# A nanobody interface with TATA-box-binding protein

The starting design was a nanobody (VHH) that sat against TATA-box-binding protein using all three complementarity-determining regions (CDRs) and part of its framework. All structures and binding effects described here were predicted by computation, and none was measured.

Target sequence: MRIREPKTTALIFASGKMVVTGAKSEDDVKLASRKYTRVLQKLGFNTKFTEFKTQNIVASCDIKFPVRLEGLANRHHMFSSYESELFPGLIYCMMKPKVVLLIFVSGKLVLTGAKVREELYQAFELIYPVLSDFRKT

Starting nanobody: QVQLQESGGGLVQAGGSLRLSCAVSGITSDDYWMYWYRQAPGKQRELVAIIYLSDITVYADSAKGRFTISRDNTKNTVYLQMDNLKPEDTAVYYCNAKVLSNRYWGQGTQVTVSS

Backbone model:
């Protein structure tokens, strides 16, 4: 069996959550999710498609390098808050897409506030160059 | 015009509770971050709690477990629920909204905690 090359891509997090990118609507995400679920089932994973609902979606990932949070906050002060006395991470409120990112010195990220999973991928694609510019060496 | 109006301050005995309100006008309920600060006499203004977009919250150590910041988007109002109050919580409490580079301040509301 071959996986077709649609304009969507699935990421599977260690938590077991599946995030689909490239879809332009909730119906496209449902269709893509069924496709990827079926492929995983054929590969022997015990998954099944359930009804997809629009809600706040949370994802986490590790970019595998540490980040200079103070520098990031200074350069991106309009969108970021780094109050280390209150919270050890930087809070980045991205406006387009509307996603909140929690960014830790370790390179671990939490992305939340998305209405559809595509927004999480878009937010990650946009933030990754910023994080790379502030890699802690 | 963006305006912030605090209310709910007053005199309360130690161990009591108060709920502060910050009513916001002139900006949309999902477009601002809200900060609560407090300032005791002779001290610097200190940050107490923040609520960001998507209702992400953070708290100062002095507030954790006793204070809760929340938002009601239908009333365009942010609250600070303060429980188990101590005399050390006596201060003028200010709300401050951040919209991108802009910050807007309320006039402050007095909280007095007696033993």

Residues are numbered sequentially along each chain, without an antibody numbering scheme. In CDR1, D31 formed a salt bridge with target K98, and W33 lay against target F79, S80, S81 and C93. In CDR2, Y52 hydrogen-bonded to target S81 and touched target I91 and C93, while L53 met target C93 and I56 reached target V100 and T112. Binder L47, I50, V58 and A60 gathered around target L86. From CDR3, binder K98 hydrogen-bonded to the backbone of target H77 and M78, and binder L100 rested on target M78 and F79.

## CDR2 and the target loop around L86

The first step introduced T57A at a CDR2 position with no persistent target contact. The modelled interface deteriorated severely, and the starting design remained the current lead. The variant could not be placed reliably on the target. No lost contact explained this, although threonine favors extended backbone conformations and may have supported the local fold.

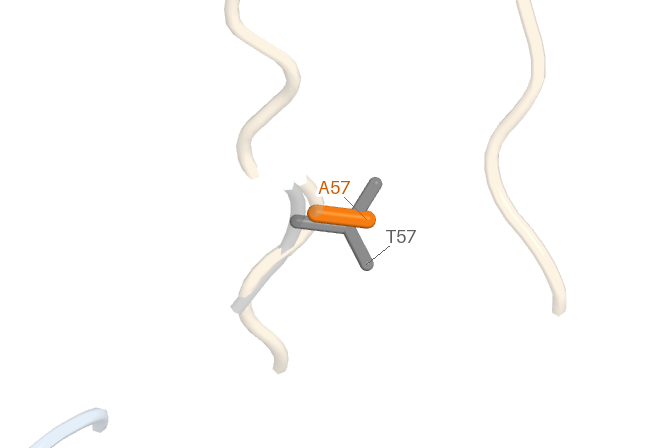
The T57A site is shown on the earlier design's pose, with the old side chain in gray and the new one in orange; target residues, blue in other close-ups, are too distant to appear. Throughout, dashed lines are the polar contacts of just the one model drawn; the discussion ignores those that don't recur across predictions.

The next step made I50L+Y52G in CDR2. I50 had touched target L86, while Y52 had hydrogen-bonded to target S81 and leaned on target I91 and C93. The variant was predicted to bind more tightly and became the current lead.

The nanobody shifted on the target. L50 reached target E83 as well as L86, and G52 made no lasting contact. Binder W33 gained a hydrogen bond to the backbone of target M78 and contact with target I91, and binder D31 also met target M78. In exchange, binder I56 left target T112, binder V58 left target F87, and binder K98 lost its bond to target M78. Removing the tyrosine ring may have let W33 settle closer, but this step did not separate the effects of the two replacements.

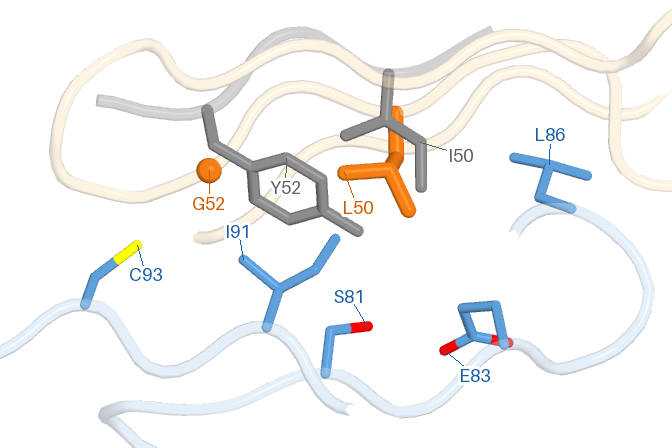
I50L+Y52G is shown with target S81, E83, L86, I91 and C93.

## CDR1, CDR3 and the target helix

Y59W+L100F enlarged two binder side chains: Y59 in CDR2, which only grazed target L86, and L100 in CDR3, which lay against the target's helical M78. Predicted affinity was lower, and the pair was dropped. The pose moved, yet W59 still only grazed target L86 and F100 still met target M78. The larger rings found no new partners, so their bulk may have displaced the nanobody without compensation.

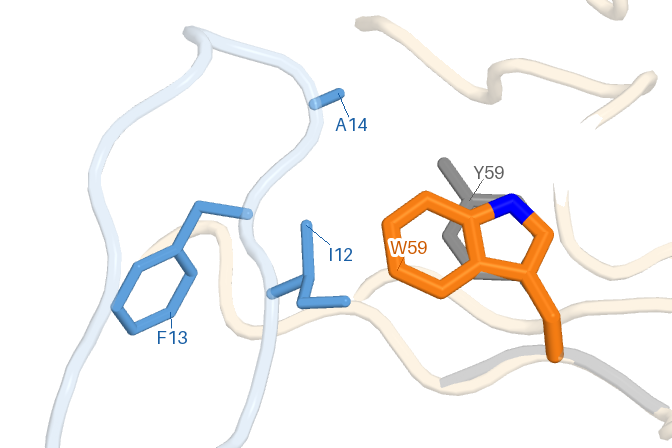
Y59W is shown with target I12, F13 and A14, with the earlier binder superimposed on the new pose.

W33S+V99L combined replacements in CDR1 and CDR3. W33 had bonded to the backbone of target M78 and spread across target F79, S80, S81, I91 and C93, whereas binder V99 had no regular partner. This variant was predicted to bind far more weakly and was set aside. No dependable binding orientation emerged. Serine cannot span helix, loop and strand as the indole ring did, which offered a likely explanation, although V99L could have contributed.

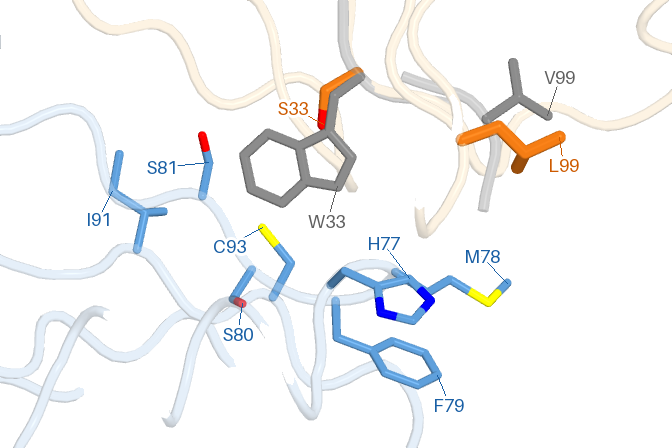
W33S+V99L is overlaid on the earlier pose beside target H77, M78, F79, S80, S81, I91 and C93.

## The CDR2 tip and the target strands

S54A+I56V trimmed two CDR2 residues. S54 had been in marginal contact with target C93, M95, K98 and V100, and I56 had rested on target I91. The modelled interface deteriorated, leaving the current lead unchanged. A54 kept only a faint contact with target K98, while V56 met target V100 in place of I91. The smaller pair may have covered this largely nonpolar surface less well, but neither replacement could be blamed individually.

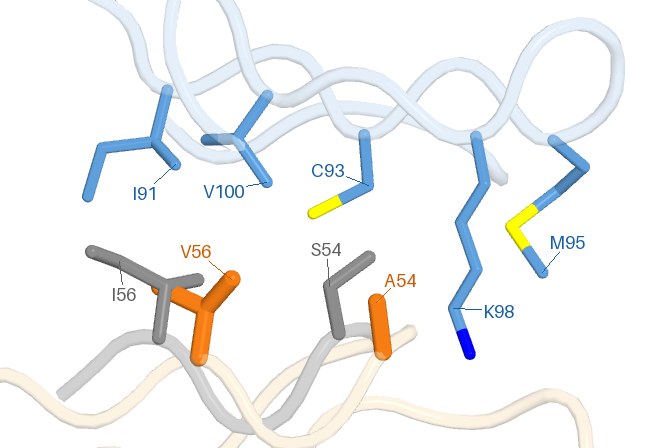
S54A+I56V is shown with target I91, C93, M95, K98 and V100.

The following step tested Y35A+S54D. In CDR1, Y35 had hydrogen-bonded to target S81 and lain against target E83, while binder S54 skirted target C93, M95, K98 and V100. Predicted affinity was much lower, and neither replacement was kept. The complex had no well-defined arrangement. Alanine could supply neither the hydroxyl nor the ring of Y35, and aspartate may have been costly to desolvate on a mostly hydrophobic patch, even with target K98 nearby.

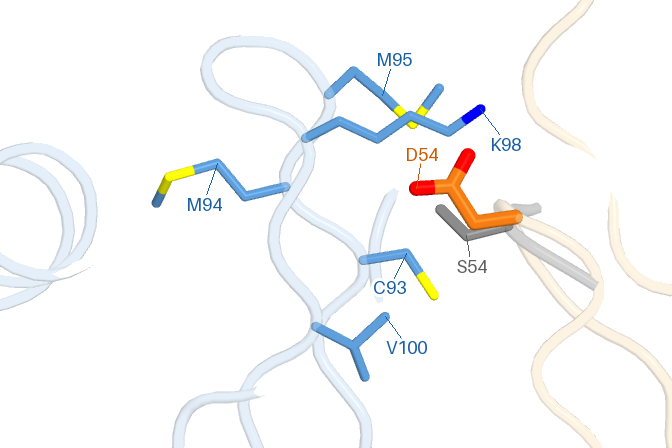
S54D is overlaid on the earlier pose beside target C93, M94, M95, K98 and V100.

In L53E+S101T, the residues replaced were a CDR2 leucine touching target F79 and M95 and a CDR3 serine touching target H77. The modelled interface deteriorated sharply, so the current lead stood. The variant's position on the target was too uncertain to assign contacts. A carboxylate would plausibly be a poor neighbor for phenylalanine and methionine, though the added methyl group of T101 might also have interfered.

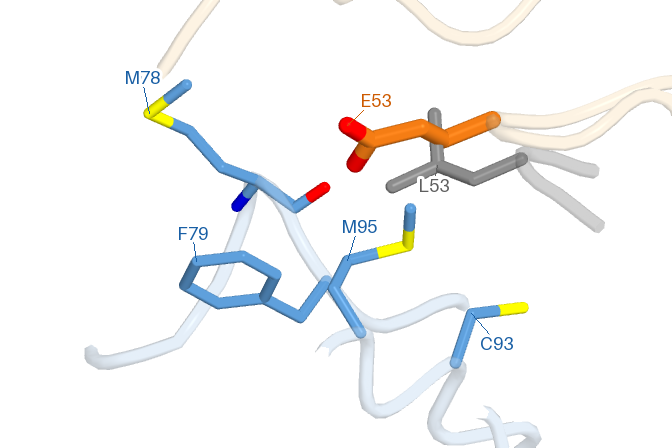
L53E is shown with target M78, F79, C93 and M95.

S54R+V58F placed larger side chains in CDR2, where S54 had bordered target C93, M95, K98 and V100, and V58 had touched target L86. The design was predicted to bind much more weakly and was not carried forward. R54 lay along target M95 and K98, and F58 reached target L86, F87, I91 and L102. Target I91 gained contact with binder L50 but lost binder I56. The broader contacts did not account for the outcome. Repulsion between R54 and target K98, or crowding by F58, may have outweighed them.

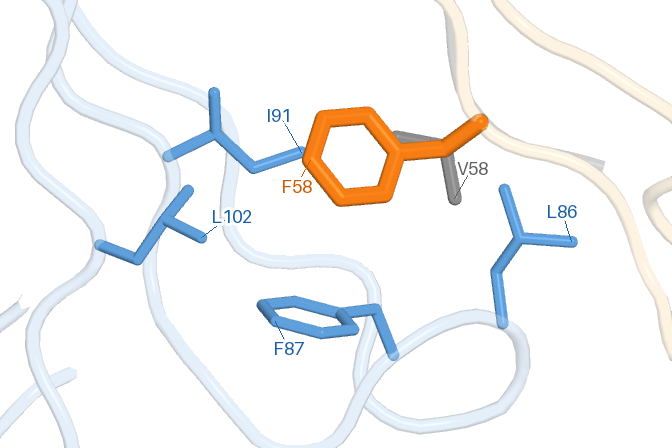
V58F is shown with target L86, F87, I91 and L102.

S54L was then made alone, replacing the same serine at the fringe of target C93, M95, K98 and V100. Predicted affinity was higher, and this variant became the current lead. L54 turned those glancing approaches into steady packing, although binder D31 lost contact with target M78. Leucine probably filled space that serine had left open, burying nonpolar surface without adding a charge.

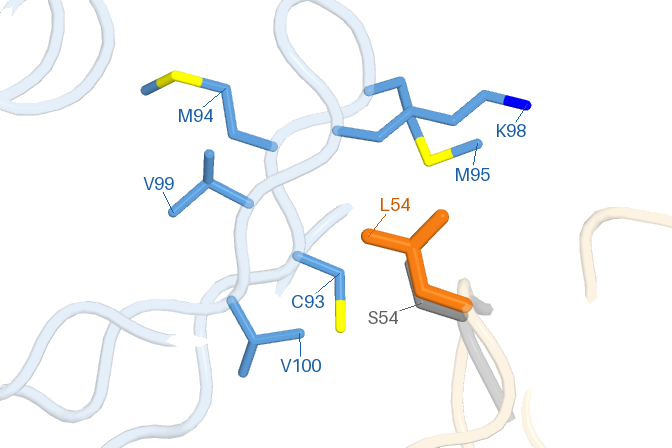
S54L is shown with target C93, M94, M95, K98, V99 and V100.

L53P+L54A altered the adjacent leucines at the CDR2 tip. L53 had touched target F79, C93 and M95, and L54 had covered target C93, M95, K98 and V100. A large fall in predicted affinity followed, and both leucines were retained. P53 reached only target C93, and A54 merely brushed target C93, K98 and V100. Binder Y35 gained a hydrogen bond to target E83, while binder K98 lost its bond to the backbone of target H77. Reduced hydrophobic coverage was the likely cause, perhaps compounded by proline's restriction of the loop.

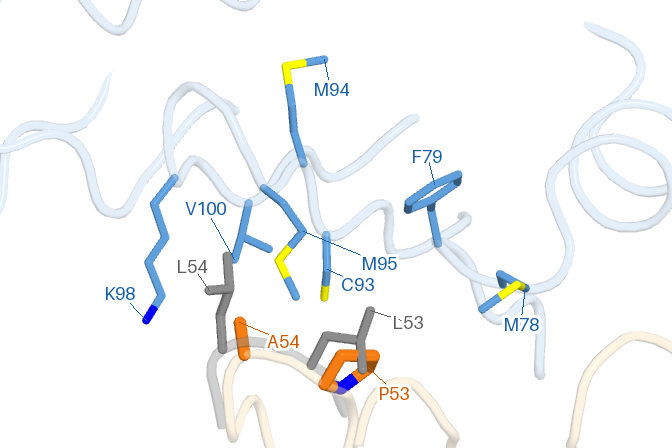
L53P+L54A is shown with target M78, F79, C93, M94, M95, K98 and V100.

Next came L53I+K98T. Binder L53 had rested on target F79, C93 and M95, and binder K98 in CDR3 had hydrogen-bonded to the backbone of target H77 and S80. The variant was predicted to bind far more weakly and was discarded. It adopted no trustworthy pose. Threonine was probably too short to reproduce the lysine's bonds, and isoleucine, which branches nearer the backbone than leucine, may have fitted the tip less well.

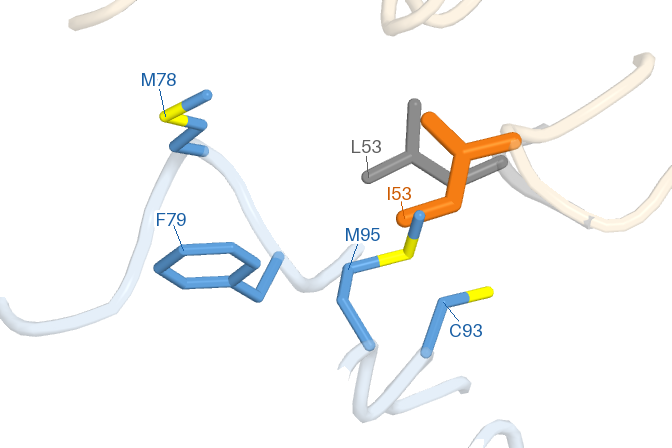
L53I is overlaid on the earlier pose beside target M78, F79, C93 and M95.

L54Y+I56W brought aromatic rings into CDR2. L54 had contacted target C93, M95, K98 and V100, and I56 had contacted target I91 and V100. The modelled interface deteriorated greatly, and the current lead was kept. Y54 touched target C93, M94, M95 and K98 and hydrogen-bonded to the backbone of target M94 and M95. W56 extended over target I91, V100, L102 and T112. However, position 54 no longer met target V100, and binder L53 lost target M95. The rings may have disturbed the close fit of the aliphatic residues, though the contacts alone did not explain so large a decline.

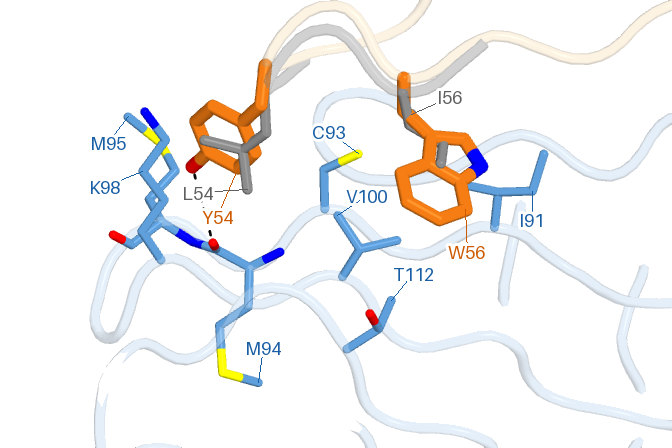
L54Y+I56W is shown with target I91, C93, M94, M95, K98, V100 and T112.

Another CDR2 step combined D55N+I56V. D55 had no consistent target partner, and I56 had lain against target I91 and V100. The modelled interface improved, and both replacements entered the current lead. N55 likewise made no sustained contact, and V56 kept only target I91, so the contacts gave no clear explanation. Removing a negative charge may have helped the loop's conformation or eased its desolvation. Because I56V had earlier accompanied a decline when paired with S54A, valine could not be judged favorable in itself.

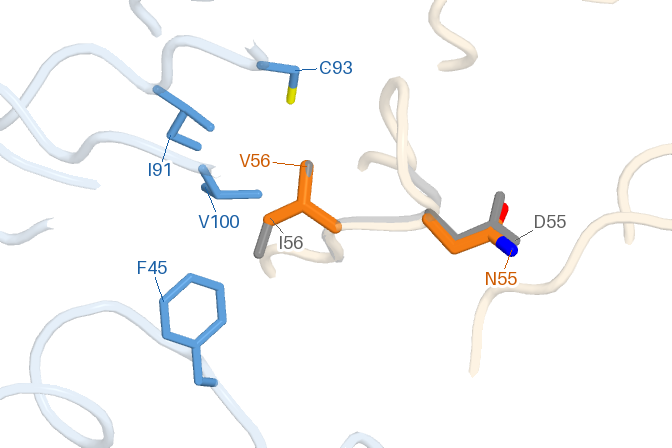
D55N+I56V is shown with target F45, I91, C93 and V100, with the earlier binder superimposed on the new pose.

## Positions beside the contact surface

V99L was tested alone at the CDR3 position where valine had made no stable target contact. Predicted affinity was lower, and valine stayed. L99 did not engage the target either, suggesting an indirect effect, perhaps on the neighboring binder residues K98 and L100. The decline was milder than with W33S+V99L, consistent with an important role for W33, although the two steps began from different designs.

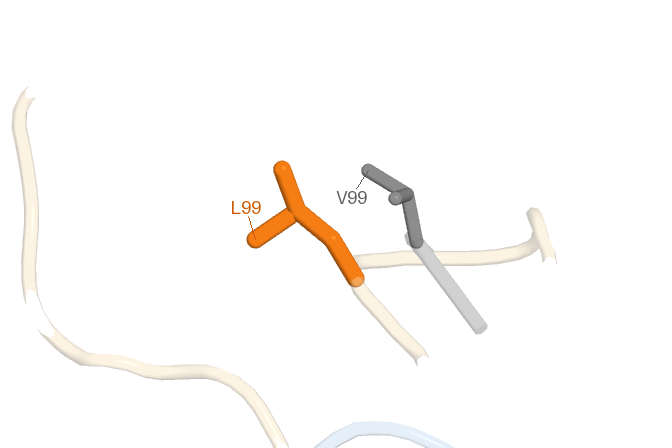
V99L is shown with no target residue near enough to be drawn.

G52Y restored the original CDR2 tyrosine in place of a glycine that had no lasting target contact. The variant was predicted to bind much more weakly, and glycine was retained. No convincing placement on the target was found. Tyrosine had been accommodated in the starting design, so the shifted pose and remodelled CDR2 probably no longer left room for its ring.

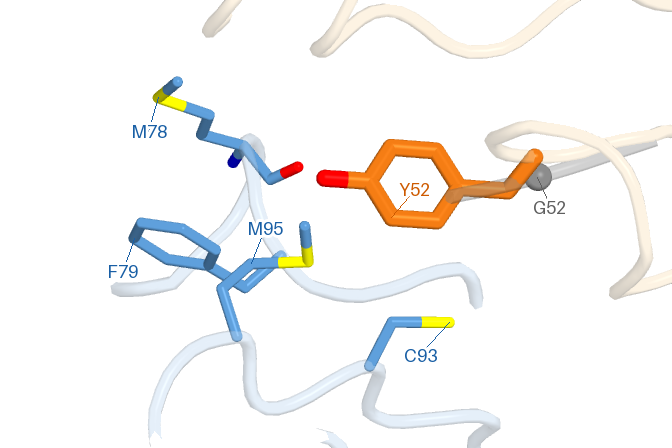
G52Y is overlaid on the earlier pose beside target M78, F79, C93 and M95.

## The whole interface

The best design overall carried I50L+Y52G+S54L+D55N+I56V. It was predicted to bind far more tightly than the starting nanobody, and its interface was modelled with confidence.

Final nanobody: QVQLQESGGGLVQAGGSLRLSCAVSGITSDDYWMYWYRQAPGKQRELVALIGLLNVTVYADSAKGRFTISRDNTKNTVYLQMDNLKPEDTAVYYCNAKVLSNRYWGQGTQVTVSS

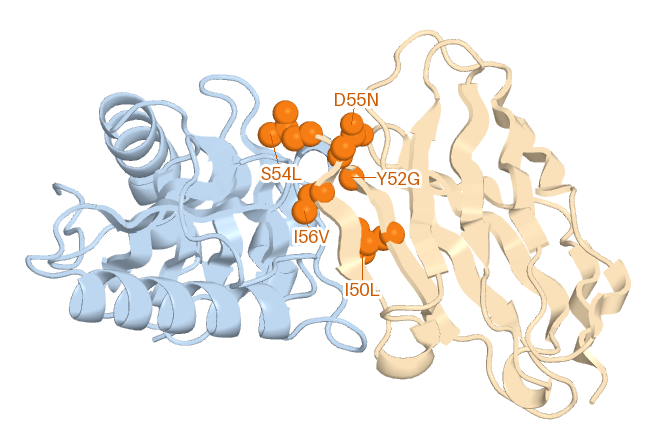
The final complex is shown with the target in pale blue, the binder in pale orange and the side chains that differ from the start as orange spheres.

The predictions favored a binder that laid medium-sized aliphatic side chains over the target's nonpolar surface. Binder L53 and L54 together covered target F79, C93, M95, K98 and V100, and binder V56 met target I91. Binder L47, L50 and V58 surrounded target L86. Single replacements gave the most direct support for leucine at 54, glycine over tyrosine at 52 in the remodelled loop, and valine over leucine at 99.

Beside this packing, the favored design kept aromatic and long polar side chains. Binder W33 bridged the target's helix, loop and strand while bonding to the backbone of target M78, and binder Y35 bonded to target S81. Binder K98 reached the backbone of target H77 and S80. Support for these three came from their contacts and from paired replacements. Binder D31, L100 and S101 also lined the target helix, and binder R103 formed a salt bridge with target E83.

The predictions disfavored combinations that put charge at binder position 53 or 54, shortened W33, Y35 or K98, or placed aromatic bulk at 54, 56 or 58, even where that bulk reached more of the target. They also favored preserving binder T57 and V99, which appeared to support the interface without steadily touching the target.